A nanobody against a DUF124 domain-containing protein

A lone tryptophan sits just ahead of three consecutive arginines at the C-terminus of the target, a DUF124 domain-containing protein from Reyranella sp. That tail and a set of strands formed the site for a 121-residue nanobody. All structures and binding outcomes here came from computer prediction, and none was measured.

Target sequence: MQYLGALRGEGTLVGSDGQSFGHVDYDIDGFVSHTKEVVGSGELQMPPEALDLAFGRTDLVLQTEGGLSLALRFSGKRLANGSGAAHVDITAGLPPRQKWRRR

Starting nanobody: QVQLVESGGGLVQAGGSLRLSCAASGRTFSRHRMGWFRQAPGKEREFVAVVARLSGRKDYAHSVKGRFTISRDNAKNTVYLQMNSLKPEDTAVYYCAVLLGSDGVPGYDYWGQGTQVTVSS

Folding the sequences together gives this model.
Amino acid sequence: MQYLGALRGEGTLVGSDGQSFGHVDYDIDGFVSHTKEVVGSGELQMPPEALDLAFGRTDLVLQTEGGLSLALRFSGKRLANGSGAAHVDITAGLPPRQKWRRR
Amino acid sequence: QVQLVESGGGLVQAGGSLRLSCAASGRTFSRHRMGWFRQAPGKEREFVAVVARLSGRKDYAHSVKGRFTISRDNAKNTVYLQMNSLKPEDTAVYYCAVLLGSDGVPGYDYWGQGTQVTVSS
Repeated sequence: MQYLGALRGEGTLVGSDGQSFGHVDYDIDGFVSHTKEVVGSGELQMPPEALDLAFGRTDLVLQTEGGLSLALRFSGKRLANGSGAAHVDITAGLPPRQKWRRR
Repeated sequence: QVQLVESGGGLVQAGGSLRLSCAASGRTFSRHRMGWFRQAPGKEREFVAVVARLSGRKDYAHSVKGRFTISRDNAKNTVYLQMNSLKPEDTAVYYCAVLLGSDGVPGYDYWGQGTQVTVSS
């Protein structure tokens, strides 16, 4: 996979039912997959109680302040008990390859 | 604004080790991913390693995985690259970077001046 760089910011985590899990900080790495799709992996930070409600859901979208809608799934275990941090994979909604700063 | 100063490069025999350091100045070092990139003569710059700001998650280029370790010390505003089992093909100028990408400019980064690493066979 080709590394594209970092994409960080703030947004709101929502489910398909319209439930808001509130404000999140996100910090991810972007990659070009073997199928030429842009995918990502990284981490979220959000209030621990909100993370407890969201963790494990498969219908989540991160709506970024910059206007992206990032489909995501939690990957692995929570980073710590009572933590507001979690690993995620970004499966859709990232900027196309040509919009990332060249290396 | 951030300034980055790499150090620790030099000449080393194949199989040897070096530890690179990158001291950052500025207000927001700990809020960003940090990474290492390298450029050999006549080639494009390539990704080497990145470390996350919160969890400390690390990602590596396949060519260095298992040999290189990135780490960060937020108290010292410093990122490190431990390079073991060095090969002649690791010869390059190594650049530290702050990864500043956002929705508007994804993948944007700010680079240091670089430090030369030369691996002799």

Numbering is sequential along each chain, with no antibody scheme. At the start, the nanobody's CDR1 and CDR2 met the target's acidic D27, D29 and E43, its CDR3 ran along A6 and R8 and reached the tail, and its framework covered Y3. All mutations were in the nanobody. Each mutant was made from, and compared with, the best design so far, called the parent sequence.

The first mutant, with A52R, L54I and Y108F, was a far better predicted binder. In CDR2, A52 had only grazed the target's E43, whereas arginine lay against it and formed a salt bridge with D29, a natural fit for this acidic patch. L54 had offered a backbone hydrogen bond to E43, while isoleucine nestled against the target's Y26, E43, L44 and Q45. In CDR3, residue 108 touched the target's R101 with or without its hydroxyl. The credit could not be divided, and all three mutations entered the parent sequence.

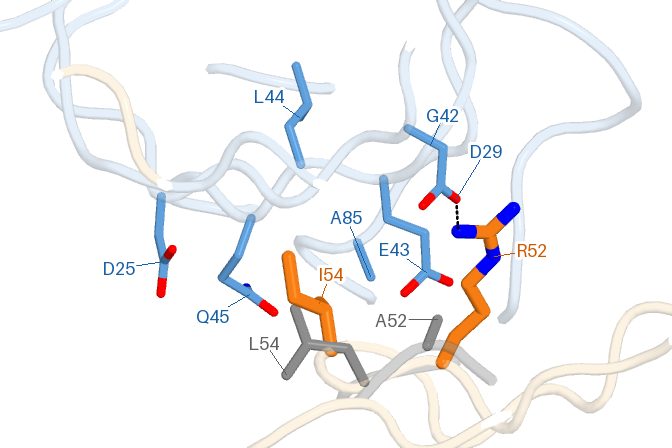
L54I and A52R near the target's D29, E43, L44 and Q45, with old side chains gray, new ones orange and target residues blue. Dashes in these pictures mark polar contacts in a single prediction; only those that persist from model to model count as bonds in the text.

I54Y on its own gave a far better predicted binder. Tyrosine kept the isoleucine's contacts, extended them to the target's D25 and D27, and hydrogen-bonded to the backbone of Y26, while its own backbone bonded to E43. A broad ring with a polar tip probably suited this partly polar surface better than an aliphatic side chain. Although the nanobody's R53 lost a salt bridge to the target's D25, Y54 was carried forward.

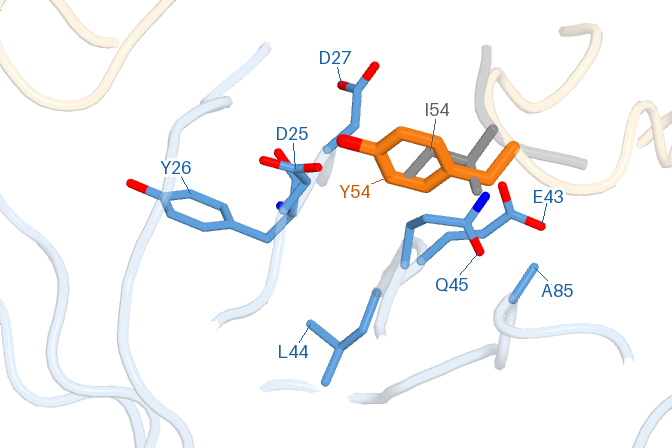
I54Y beside the target's D25, Y26, D27, E43, L44 and Q45.

Combining G101A, P106V and G107F in CDR3 made a far poorer predicted binder, with no reliable placement on the target. In the parent sequence these three residues made main-chain hydrogen bonds to the target's R8, R101 and A6, respectively. Glycine and proline strongly influence loop shape, so the pairing may have been disturbed. The mutant was dropped.

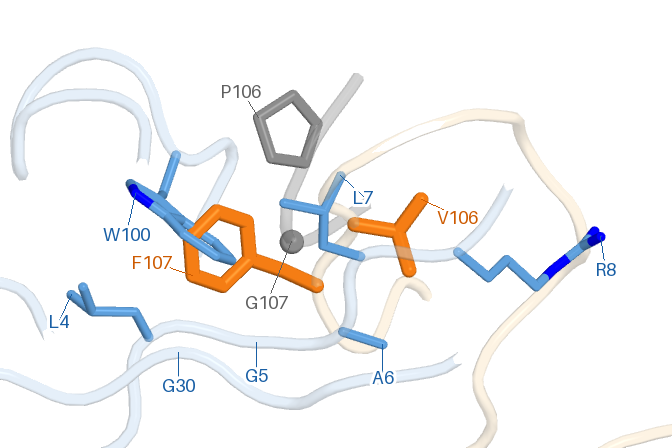
G107F and P106V, laid onto the parent's pose, near the target's A6, L7 and W100.

With P106V alone, the nanobody was a much poorer predicted binder. Proline had rested on the target's P95 and W100 and paired with the backbone of R101. Valine touched L7 and W100 but lost the other two. The nanobody's G101 and D103 also lost hydrogen bonds to the target's R8 and T64, suggesting that the proline ring had braced the wider loop.

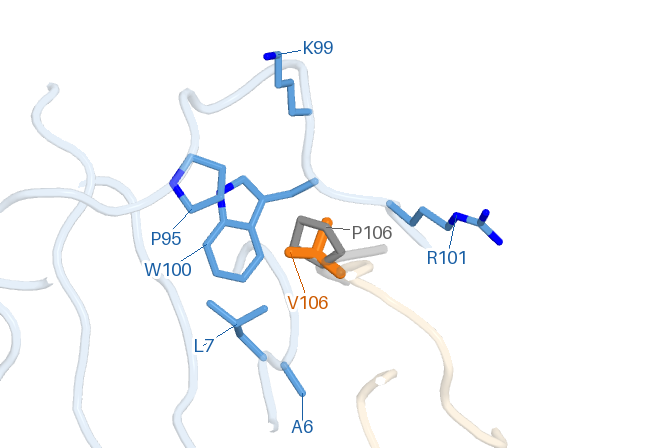
P106V among the target's L7, P95, W100 and R101.

Y54L, S55T and V105P together yielded a far poorer predicted binder, for which no dependable complex emerged. Leucine lacked the ring and hydroxyl of Y54, and threonine added a branch where S55 hydrogen-bonded to the target's E43. V105 had made no lasting contact, though proline there could have bent CDR3.

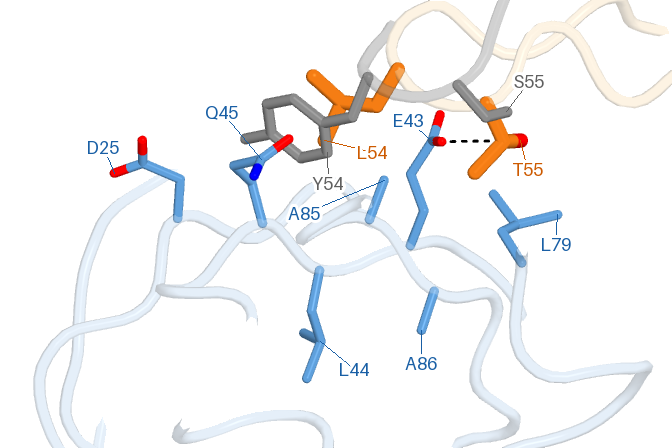
Y54L and S55T near the target's D25, E43, Q45 and L79.

The mutant carrying Y54L, S102Q and G107E was a much poorer predicted binder and could not be placed with confidence. Besides giving up the tyrosine, it enlarged S102, which had only skimmed the target's A6, L7 and R8. It also put a charge where G107 paired with the backbone of A6. Any of these might have contributed.

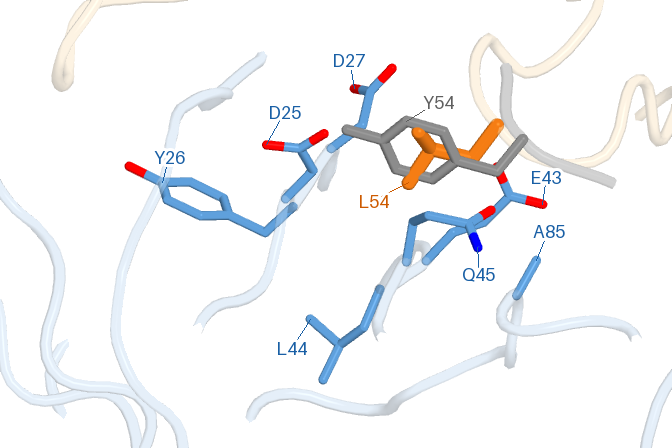
Y54L beside the target's D25, Y26, D27 and E43.

A far poorer predicted binder came from S55T, G101A and G107F, and its position on the target was uncertain. Y54 remained, but both CDR3 glycines bonded to the target's A6 and R8 gained side chains, which may have crowded that strand. The effect of threonine at the E43 contact could not be separated out.

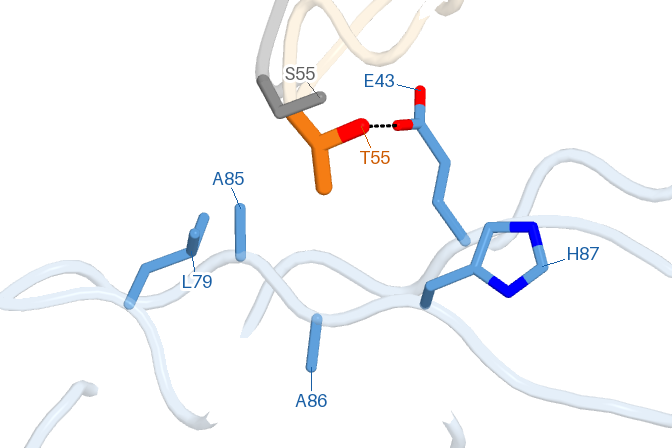
S55T near the target's E43, L79 and H87.

R33N, a single mutation in CDR1, produced a far poorer predicted binder with no convincing pose. The arginine had formed salt bridges with the target's D27 and D29 and a hydrogen bond to the backbone of I28. Short, neutral asparagine presumably had neither the reach nor the charge to span both aspartates.

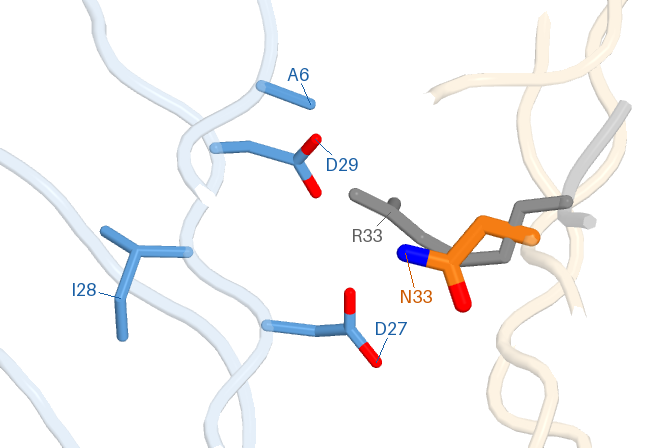
R33N opposite the target's D27, I28 and D29.

Introducing D59A, G101W and D109W left a much poorer predicted binder, without a trustworthy complex. D59 in CDR2 had merely brushed the target's H87, but G101 and D109 had hydrogen-bonded to the backbone of R8 and A6. Two tryptophans were probably hard to accommodate so close to that strand.

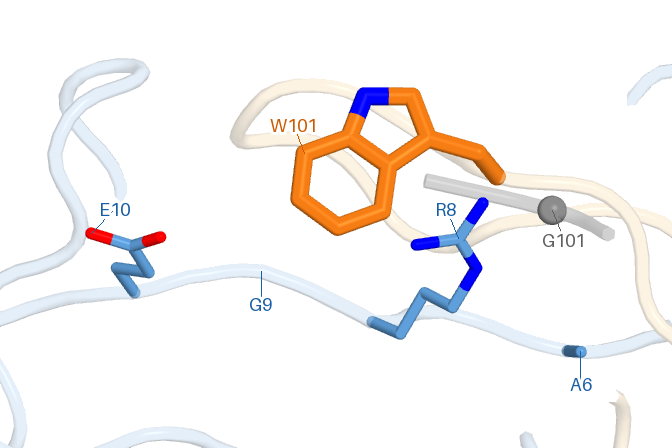
G101W, laid onto the parent's pose, near the target's A6, R8, G9 and E10.

S55K, L100I and D103R amounted to a far poorer predicted binder, whose placement was unresolved. L100 had made little contact. D103, however, had hydrogen-bonded to the target's T64 and the backbone of G66, and its main chain had paired with R8. A long cation was a plausible misfit there. Lysine at 55 might have complemented the target's E43, but no benefit was apparent in this combination.

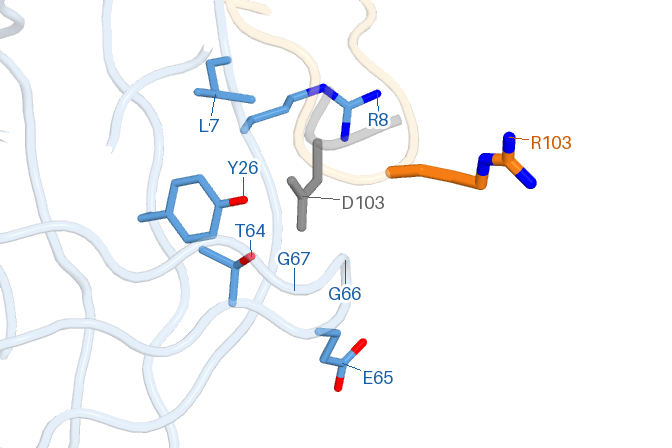
D103R, laid onto the parent's pose, near the target's R8, T64 and G66.

F108E by itself made the nanobody a far poorer predicted binder. Phenylalanine had lain against the target's R101, and glutamate hardly reached it despite the opposite charge. The framework's E44 also lost its hydrogen bond to the target's Q2. Since tyrosine had made the R101 contact too, an aromatic face seemed to matter more here than charge.

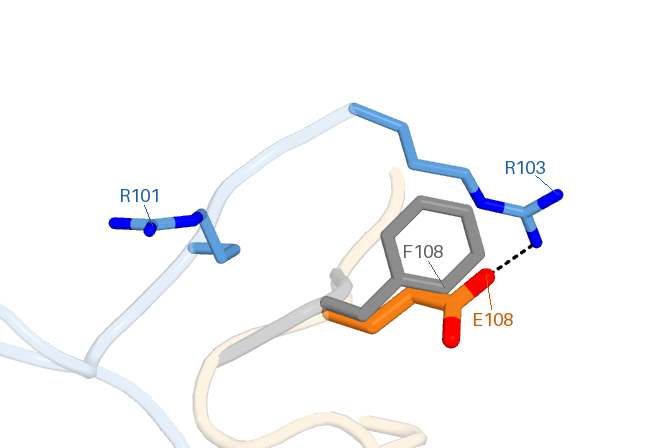
F108E beside the target's R101 and R103.

Changing three consecutive residues, G107S, F108L and D109V, resulted in a much poorer predicted binder with no settled pose. Residues 107 and 109 had both bonded to the backbone of the target's A6, and the ring between them had met R101. Valine had no side-chain group for such a bond and leucine no aromatic face, so several contacts may have failed together.

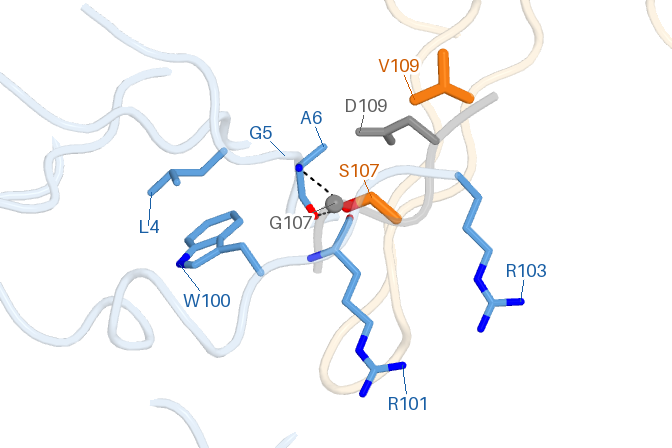
G107S and D109V near the target's G5, A6 and R101.

G101A added just one methyl group and gave a far poorer predicted binder. The main-chain bond to the target's R8 disappeared, leaving alanine in faint contact with A6 and R8. The nanobody's D109 lost its bond to A6 and its R45 no longer paired with the target's Y3, and new framework contacts with the tail did not compensate. Glycine probably allowed a close approach or backbone conformation that alanine could not.

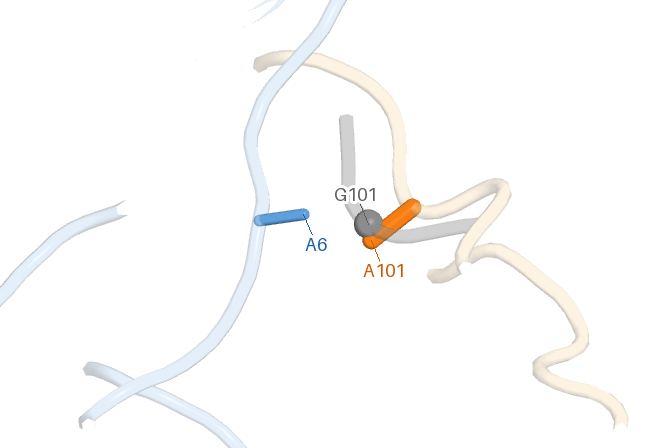
G101A next to the target's A6.

With Y54L, L99F and D103L came a far poorer predicted binder that could not be reliably positioned. The two leucines lacked the polar groups with which Y54 and D103 had engaged the target's Y26, T64 and G66. Phenylalanine added bulk where L99 had lightly touched the target's Y3, A6, R8 and D29. No single cause was isolated.

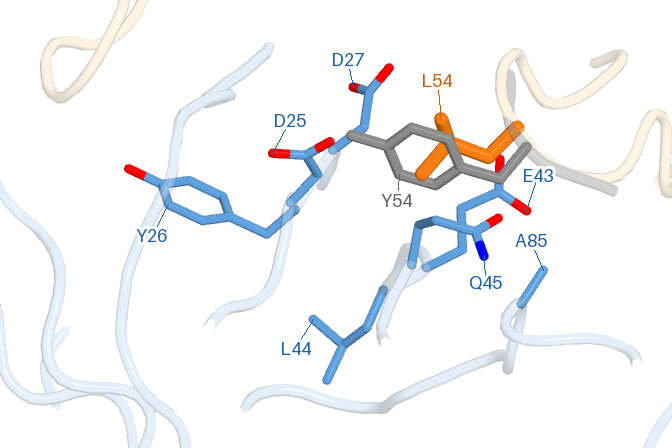
Y54L near the target's Y26, E43, L44 and Q45.

The R52Y, L99P and D103N mutant was a much poorer predicted binder. Tyrosine at 52 contacted the target's G42, E43 and H87 but gave up the salt bridge to D29, and proline at 99 leaned on R8. Residue 103 left the target's R8, T64 and G66 for G9 and the backbone of E10. The nanobody's Y54 also lost touch with Y26, suggesting a wider shift of the interface.

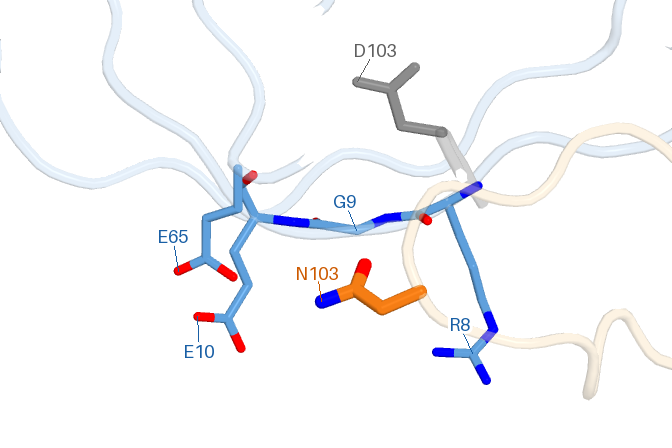
D103N near the target's R8, G9, E10 and E65, with the parent laid onto the new pose.

G107F, tested alone, was a far poorer predicted binder and had no credible pose. Glycine had paired with the backbone of the target's A6, where a phenyl ring probably had no room. Serine and glutamate at 107 had fared badly too, though only alongside other mutations.

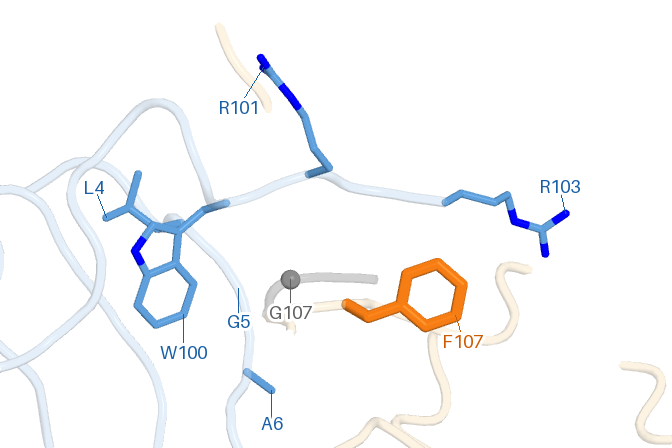
G107F near the target's G5, A6, W100 and R101.

The best design was therefore the second mutant, which differed from the start by A52R, L54Y and Y108F. It was a far better predicted binder than the starting nanobody, with a confidently modelled interface.

Final nanobody: QVQLVESGGGLVQAGGSLRLSCAASGRTFSRHRMGWFRQAPGKEREFVAVVRRYSGRKDYAHSVKGRFTISRDNAKNTVYLQMNSLKPEDTAVYYCAVLLGSDGVPGFDYWGQGTQVTVSS

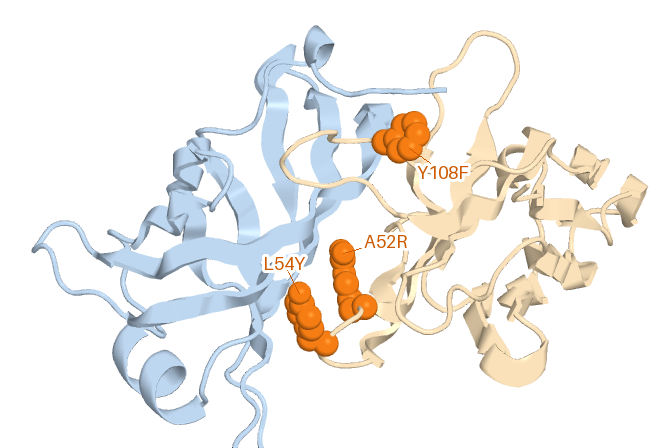
The final complex, with the target pale blue, the nanobody pale orange and side chains that differ from the start as orange spheres.

Across the target's acidic strands, the predictions favored arginine at nanobody position 33, bridging D27 and D29, and tyrosine at 54, spanning D25 to D27 and E43 to Q45. Along the target's A6 and R8 they favored glycines at 101 and 107, with main-chain pairing intact. At the tail they favored proline at 106 against W100 and an aromatic ring at 108 against R101. The nanobody's R52, S55, D103 and D109 supplied further polar contacts, though none was tested alone, and its framework covered the target's Q2, Y3 and F31. The changes to avoid, by these predictions, were adding side chains at the two glycines, replacing the proline, making 33 short and neutral, and trading the ring at 108 for a negative charge.